# Fitting a minibinder to a HEPN domain-containing protein

The site on this HEPN domain-containing protein from Euryarchaeota posed a problem of mixed chemistry. Its largely helical surface set arginines, histidines and a glutamate among prolines, methionines and aromatic rings, so a binder had to cover nonpolar groups without stranding polar ones away from water. Every structure and every effect on binding described here was a computational prediction, not a measurement.

Target sequence: MSIILPEKVLKEMEKVSRREDALPEEIVGRAVIEFLKLNDPEMKAEIHENLCDKYLKDVEELMKKGNYVQASEKAWGAASQMLKAEAARRGVELRSHPALHRFVITIARERGAEEIRKLCPYASMLHQNFYETWLPKEMVAENIKDVKDFIKRLREGR

Starting minibinder: EREYTFVTEFPVPSDDVEDDADILAYFADQLGRFRGFIGPNSTITFHFSIRRDPDGNRRLRIEATVTNPDGDPDELRRRFARIARRFWRLYIQ

A model of the two together, with the target as the first chain:
Amino acid sequence: MSIILPEKVLKEMEKVSRREDALPEEIVGRAVIEFLKLNDPEMKAEIHENLCDKYLKDVEELMKKGNYVQASEKAWGAASQMLKAEAARRGVELRSHPALHRFVITIARERGAEEIRKLCPYASMLHQNFYETWLPKEMVAENIKDVKDFIKRLREGR
Amino acid sequence: EREYTFVTEFPVPSDDVEDDADILAYFADQLGRFRGFIGPNSTITFHFSIRRDPDGNRRLRIEATVTNPDGDPDELRRRFARIARRFWRLYIQ
Repeated sequence: MSIILPEKVLKEMEKVSRREDALPEEIVGRAVIEFLKLNDPEMKAEIHENLCDKYLKDVEELMKKGNYVQASEKAWGAASQMLKAEAARRGVELRSHPALHRFVITIARERGAEEIRKLCPYASMLHQNFYETWLPKEMVAENIKDVKDFIKRLREGR
Repeated sequence: EREYTFVTEFPVPSDDVEDDADILAYFADQLGRFRGFIGPNSTITFHFSIRRDPDGNRRLRIEATVTNPDGDPDELRRRFARIARRFWRLYIQ
């Protein structure tokens, strides 16, 4: 199926795509779900999971290029998107870092998986490294491994 | 062995409904494991507490004790203050 959109609409989508670092398919998917009034938590969660996977790929490319600061922020982004995916399945929107943290505590308690709570701060450290650039590349790499473990545990414990 | 203690405080908004334990758990989890600004032979320990002024308003106290730090203690104090403020801003966003 092919869809033709007015040039002005395509330009507005490009602005949103650049501003939010989001793929056009992610923008279209969310807009279509909202327009069709598909209040499907799993569809919303899938958007967040796709962003998580995209950001993890970006992390690998940025690390290869030696861009540890941008890799730090993308790794944080991946972790936060996976949390938002899990929250979306429950009809919950996470709109702040304290909300993300409270949700991590809830998940860790429900699953008896305290390691999920212990891994969360490594993602927060990467988030702050984007602003302060204080972590050596070796610590960035170590924290990224912890973020991948965090994401894996969130997926597998579902 | 040299030991330095750095302290900063933040006023908790009066409309913040979080109880003391939840605030302290947030900072203990997010900041208490942070080691990214001290040298390889240095250690850092955080202590978090909440005090009340006479009007009943809460203040979050963040204390960091660093042993055998590399470099200038005044620079470490400034970095501690920036790090603490970054996590504070995450908390109140």

The 93-residue binder presented two helices. The first reached the target's His97, His101 and Arg117, while the second lay across its Gln128, Glu132 and Trp134. Each round mutated the baseline, meaning the best binder so far, and was judged against it.

## Round 1

Mutating tyrosine 26 to phenylalanine was predicted to destabilize the complex severely, and the mutation was dropped. From the first helix, Tyr26 had hydrogen-bonded to the target's His97 and rested against His97, Pro98 and His101. The variant could not be placed reliably on the target. Since only the hydroxyl was removed, that hydrogen bond probably helped to position the helix.

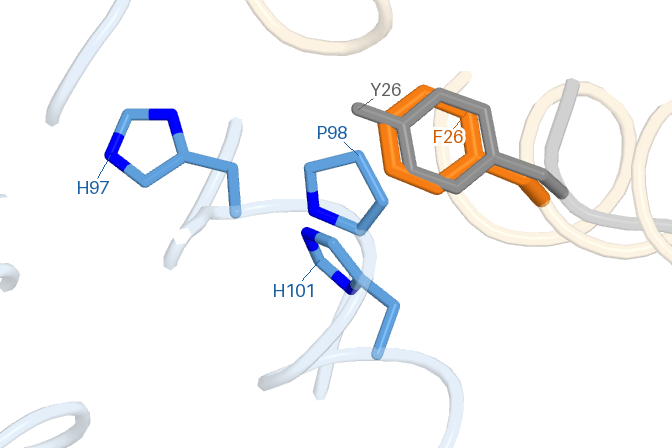
Tyrosine 26 to phenylalanine beside target His97, Pro98 and His101, with the old side chain gray, the new one orange and the target's residues blue. Dashes in these pictures mark polar contacts in a single prediction; the discussion ignores those that don't recur across predictions.

## Round 2

Changing asparagine 57 to arginine left predicted binding about the same, so the baseline stood. Neither side chain made lasting contact with the target from this strand position, although the binder's Arg86 gained packing against target Gln128.

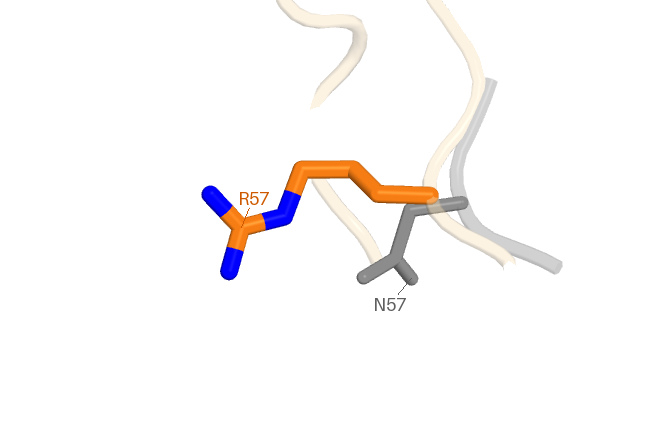
Asparagine 57 to arginine, with no target residue near enough to draw.

## Round 3

The mutation of glutamine 30 to leucine was predicted to diminish binding sharply and was set aside. Gln30, in the first helix, had lain against the target's His97 and hydrogen-bonded to its Ser124. Leucine cannot make that bond, which this version of the binder may have relied on, but no dependable bound arrangement emerged to show what happened.

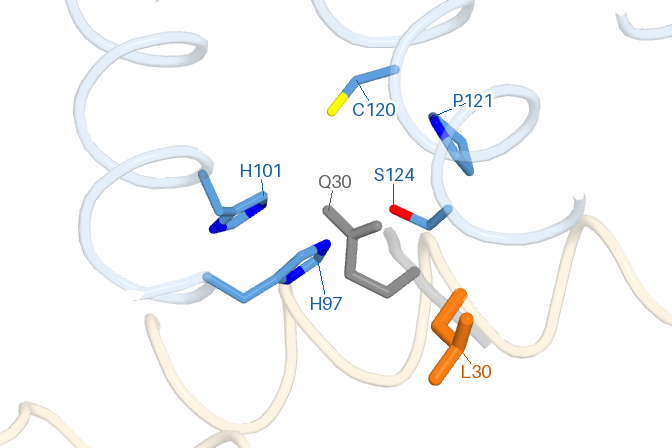
Glutamine 30 to leucine, overlaid on the earlier pose among target His97, His101, Pro121 and Ser124.

## Round 4

Mutating arginine 33 to proline was predicted to stabilize the complex greatly, and this became the baseline. Arg33, in the first helix, had leaned on the target's Lys118, bringing like charges together. Proline instead nestled against target Pro121, Tyr122 and Met125, while the binder's Phe37 newly reached target Trp134, Leu135 and Met139. Proline often disrupts a helix, but here it may have adjusted the local geometry so that both residues met a hydrophobic patch.

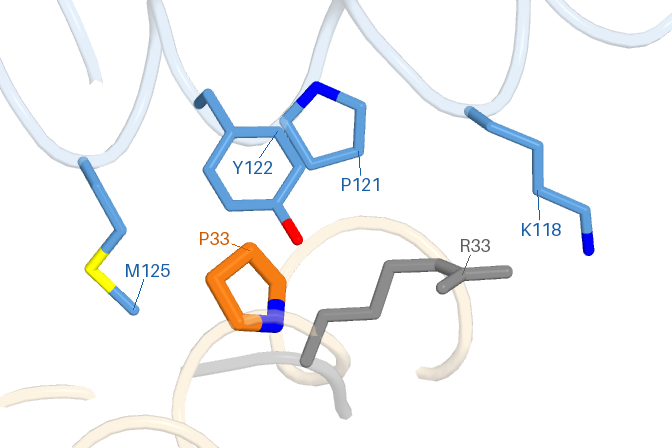
Arginine 33 to proline, with target Lys118, Pro121, Tyr122 and Met125.

## Round 5

Predicted stability hardly moved on changing glutamate 18 to tryptophan, which was not kept. This first-helix position traded a salt bridge with the target's Arg102 for packing against Pro98 and Arg102. The binder's Asp22 took over the salt bridge, perhaps evening out the exchange.

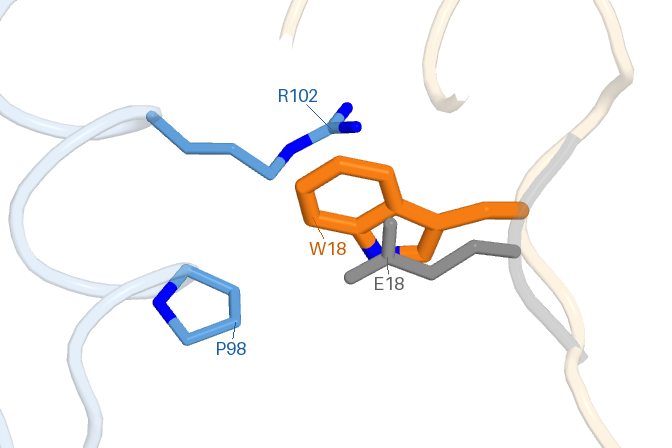
Glutamate 18 to tryptophan beside target Pro98 and Arg102.

## Round 6

Lengthening aspartate 19 to glutamate was predicted to boost binding, and it was carried forward. Neither residue touched the target steadily. Elsewhere, the binder's Glu18 lost its salt bridge to target Arg102, and its Arg86 stopped packing against target Glu132, so the contacts did not explain the gain. Glutamate's greater helix propensity may have steadied the first helix.

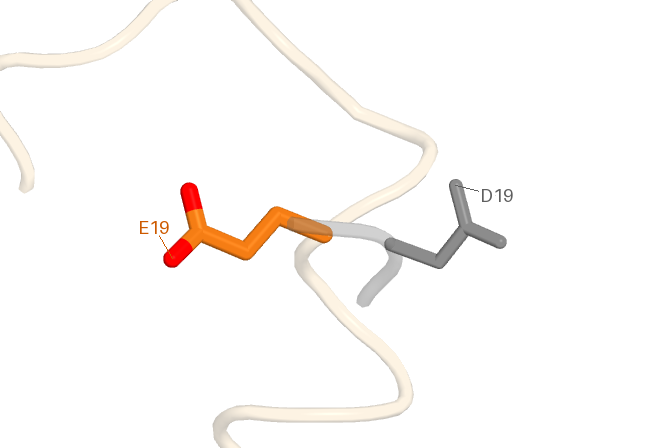
Aspartate 19 to glutamate, with no target residue close enough to show.

## Round 7

Together, tyrosine 26 to phenylalanine, phenylalanine 34 to tyrosine and phenylalanine 37 to valine were predicted to destabilize the complex, and the baseline held. All lay in the first helix. Phe26 kept only the target's His101, losing Pro98 and the hydrogen-bonded His97. Tyr34 settled against target Met125 and Trp134, where phenylalanine had merely grazed Met125. Val37 still met the hydrophobic patch but no longer reached target Asn143. The missing hydroxyl at position 26 was a plausible culprit, though the effects could not be separated here.

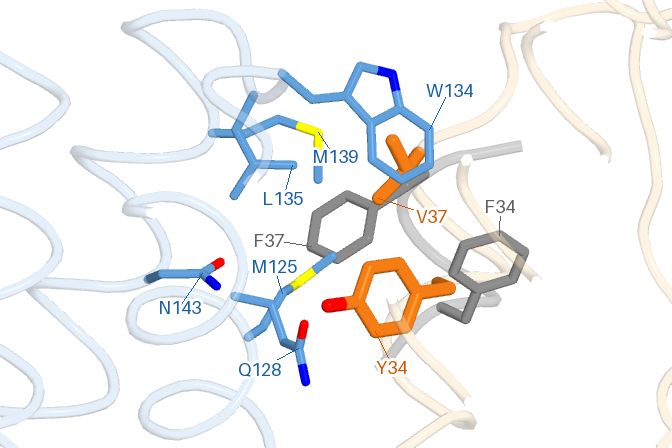
Phenylalanine 37 to valine and phenylalanine 34 to tyrosine, with target Met125, Trp134, Leu135, Met139 and Asn143.

## Round 8

On its own, phenylalanine 34 to tyrosine was predicted to diminish binding greatly and was discarded. The once peripheral ring now pressed against the target's Met125 and Trp134, with a hydrogen bond to the latter. Despite some gains elsewhere, the binder's Asp29, Pro33 and Phe37 lost packing against target Arg117, Tyr122 and Met125, respectively. Accommodating the hydroxyl may have displaced these neighbors, and the smaller Val37 might have eased that crowding in round 7.

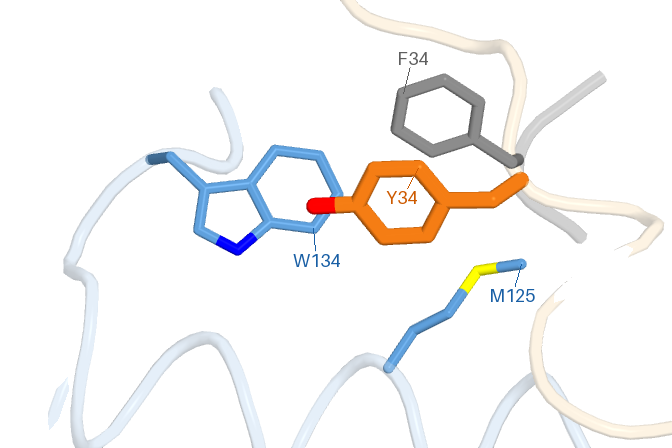
Phenylalanine 34 to tyrosine next to target Met125 and Trp134.

## Round 9

Changing arginine 79 to asparagine was predicted to destabilize the complex markedly, so arginine stayed. From the second helix, Arg79 had stretched along the target's Glu132 and Trp134, forming a salt bridge with the glutamate. The short, neutral asparagine retained only Trp134, and the binder's Ile83 also lost touch with Glu132. Reach, charge or both could have accounted for the loss.

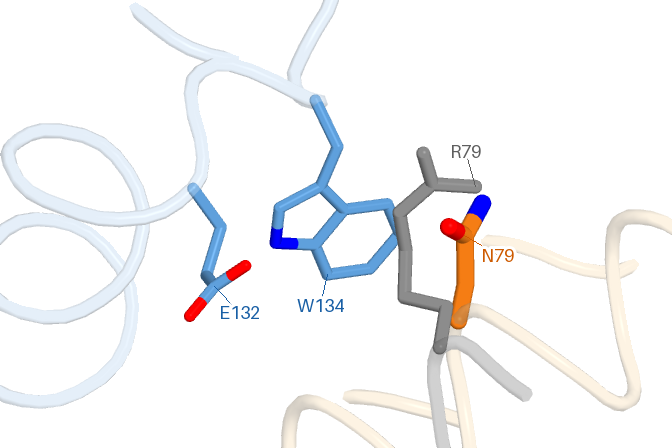
Arginine 79 to asparagine, with target Glu132 and Trp134.

## Round 10

The combination of aspartate 22 to phenylalanine, tyrosine 26 to phenylalanine and arginine 86 to phenylalanine was predicted to diminish binding and was not adopted. Where Asp22 had only brushed the target's Arg102, Phe22 covered Pro98, Arg102 and Ile105. On the second helix, Phe86 gave up a hydrogen bond to target Gln128 and a salt bridge to Glu132, lying against His127, Gln128 and Tyr131. Phe26 again lacked the bond to target His97, which may have outweighed any benefit from the added rings.

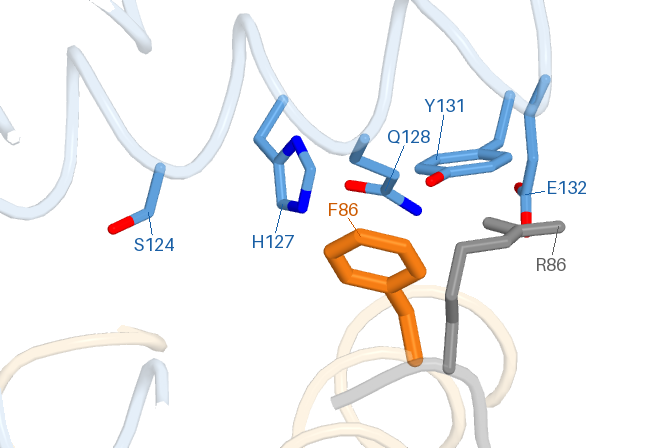
Arginine 86 to phenylalanine among target His127, Gln128, Tyr131 and Glu132.

## Round 11

Mutating tyrosine 26 to tryptophan, arginine 86 to serine and tyrosine 91 to phenylalanine was predicted to destabilize the complex strongly, and none was retained. Trp26 preserved a hydrogen bond to the target's His97 but lost Pro98, which Phe91 still touched as Tyr91 had. Ser86 hydrogen-bonded to target Gln128 and Glu132 but left Tyr131. The binder's Pro33 and Phe37 both came away from target Met125, suggesting that the combination unseated the hydrophobic packing.

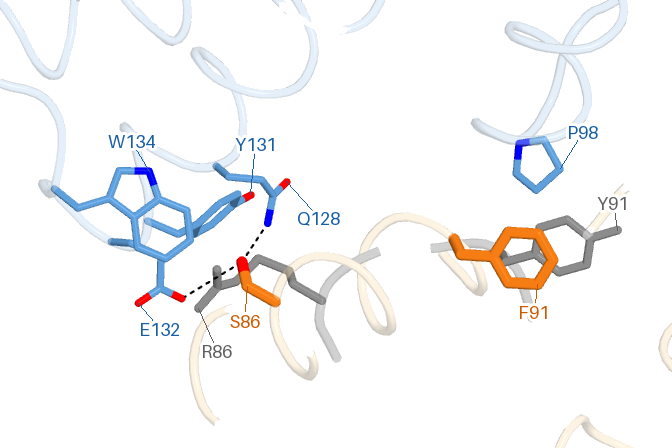
Arginine 86 to serine and tyrosine 91 to phenylalanine, with target Pro98, Gln128, Tyr131, Glu132 and Trp134.

## Round 12

Arginine 79 to histidine, arginine 86 to methionine and leucine 90 to tryptophan were jointly predicted to diminish binding severely, leaving the baseline in place. Both arginines had paired with the target's Glu132, and Leu90 had touched its His97. Lost charge or added bulk on the second helix might have been responsible, but there was no trustworthy model of the complex to inspect.

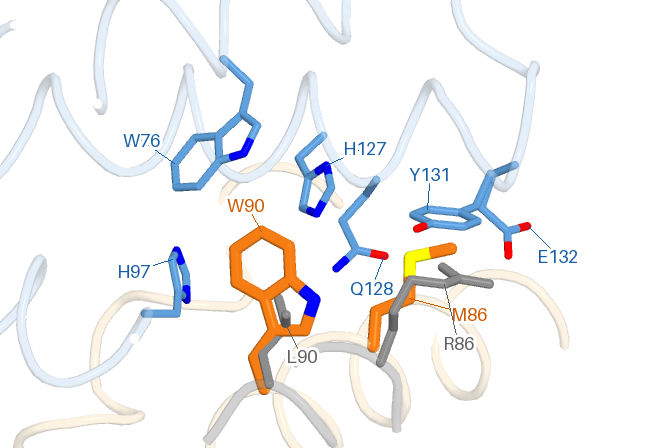
Leucine 90 to tryptophan and arginine 86 to methionine, overlaid on the earlier pose near target Trp76, His97, His127, Tyr131 and Glu132.

## Round 13

Changing alanine 25 to aspartate made little difference to predicted binding, and alanine remained. Either residue only skimmed the target's His101 and Arg117 from the first helix, so the new carboxylate was presumably too poorly placed to pair with the arginine.

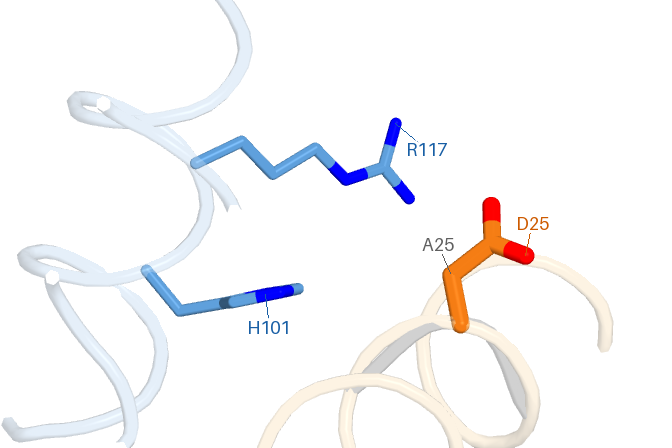
Alanine 25 to aspartate near target His101 and Arg117.

## Round 14

The mutation of arginine 86 to glutamine was predicted to destabilize the complex and was not kept. Glutamine replaced the salt bridge to the target's Glu132 with a hydrogen bond, and lost both the bond to Gln128 and the packing against Tyr131. The binder's Arg79 also lost its salt bridge. A shorter, neutral side chain seemed to surrender the charge pairing without covering the nearby ring.

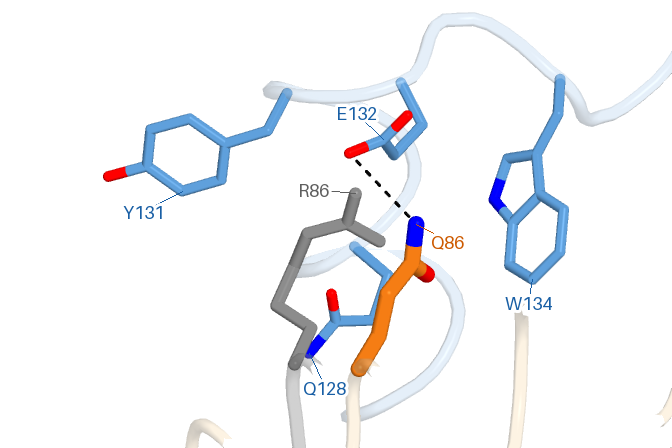
Arginine 86 to glutamine, with target Gln128, Tyr131, Glu132 and Trp134.

## Round 15

Mutating phenylalanine 87 to threonine was predicted to diminish binding, so the baseline stood. This second-helix ring had spanned the target's His97, Ser124 and Gln128, whereas threonine offered only a hydrogen bond to Gln128. The binder's Tyr26 also slipped off target Pro98, and its Phe37 off target Trp134. The ring's bulk probably helped to seat both helices.

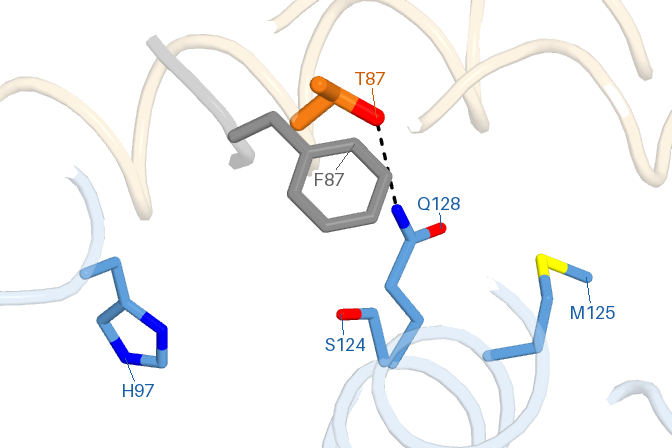
Phenylalanine 87 to threonine among target His97, Ser124, Met125 and Gln128.

## Round 16

The combination of aspartate 22 to phenylalanine, glutamine 30 to leucine and arginine 86 to phenylalanine was predicted to boost binding and became the baseline. Phe22 again covered the target's Pro98, Arg102 and Ile105, and the binder's Glu19 paired with that arginine. Phe86 exchanged polar bonds for a seat against target His127, Gln128 and Tyr131. Leu30 lost the hydrogen bond to target Ser124 but kept His97 and added Pro121.

Round 10 had carried the same Phe22 and Phe86, so the difference lay in keeping Tyr26, adding Leu30, or both. Leu30 alone had been very damaging in round 3, and perhaps it needed the broader hydrophobic interface now around it. No single mutation could be given the credit.

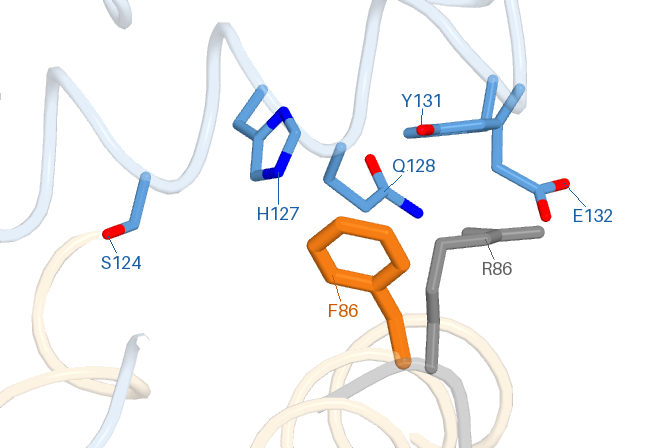
Arginine 86 to phenylalanine beside target Ser124, His127, Gln128, Tyr131 and Glu132.

## Round 17

Changing arginine 82 to glutamine left predicted stability essentially unchanged, and it was not carried forward. On the second helix, a salt bridge to the target's Glu132 became a hydrogen bond with some packing, apparently a fair substitute.

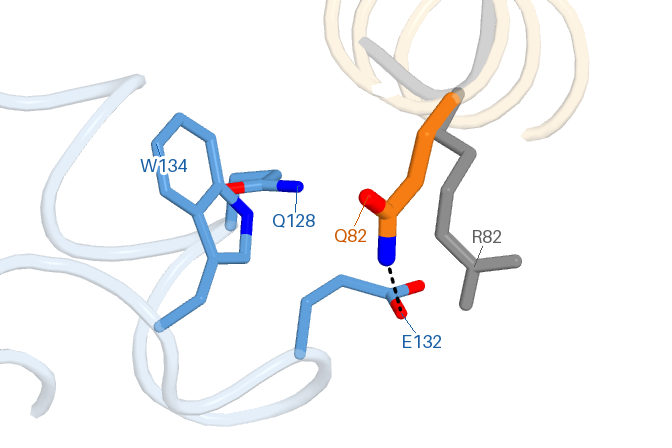
Arginine 82 to glutamine, with target Gln128, Glu132 and Trp134.

## Round 18

Leucine 90 to lysine was predicted neither to boost nor to diminish binding appreciably, so leucine stayed. Lysine kept the contact with the target's His97 and added a salt bridge to its Asp21 and a hydrogen bond to its His127. The cost of drawing a charged group out of water may have cancelled those gains.

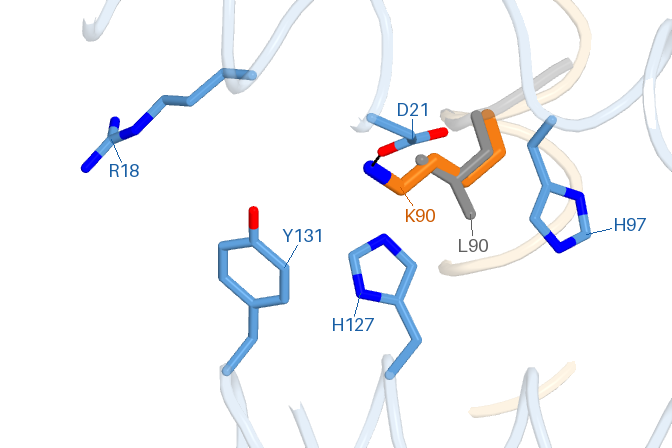
Leucine 90 to lysine among target Arg18, Asp21, His97, His127 and Tyr131.

## What the predictions favored

The best design came from round 16 and was predicted to bind far better than the starting one. It carried aspartate 19 to glutamate, aspartate 22 to phenylalanine, glutamine 30 to leucine, arginine 33 to proline and arginine 86 to phenylalanine.

Final sequence: EREYTFVTEFPVPSDDVEEDAFILAYFADLLGPFRGFIGPNSTITFHFSIRRDPDGNRRLRIEATVTNPDGDPDELRRRFARIARFFWRLYIQ

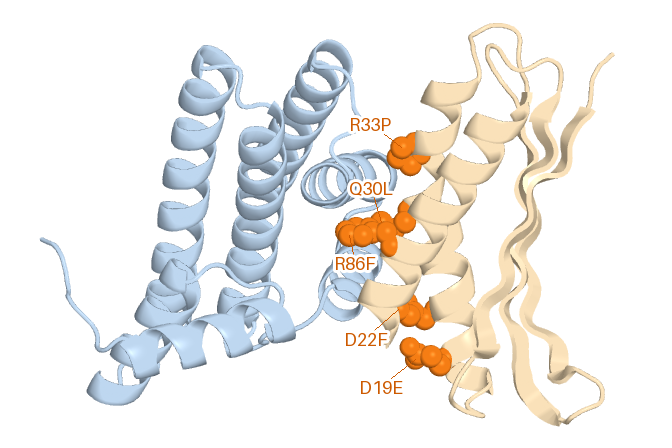
The whole final complex, with the target pale blue, the binder pale orange and the side chains that differ from the start as orange spheres.

On the binder's first helix, the predictions favored a polar anchor amid hydrophobic packing. Tyr26 supplied the hydrogen bond to target His97, while Pro33 and Phe37 covered the target's patch around Pro121, Met125 and Trp134. Glutamate was preferred to aspartate at position 19. Binder Asp29 paired with target Arg117, though it was never varied.

On the second helix, they favored large side chains: Arg79 against target Trp134, Phe87 over target His97 and Ser124, and apparently a residue at 86 able to reach target Tyr131. Phe22, Leu30 and Phe86 were supported only as a set, whereas binder positions 18, 25, 57, 82 and 90 each tolerated a substitution without gain.

The predictions argued against removing the hydroxyl from the binder's Tyr26, adding one to Phe34, introducing Leu30 alone into the starting design, or putting short polar residues at 79, 86 or 87. On this surface, a new hydrogen bond was generally a poor trade for established packing.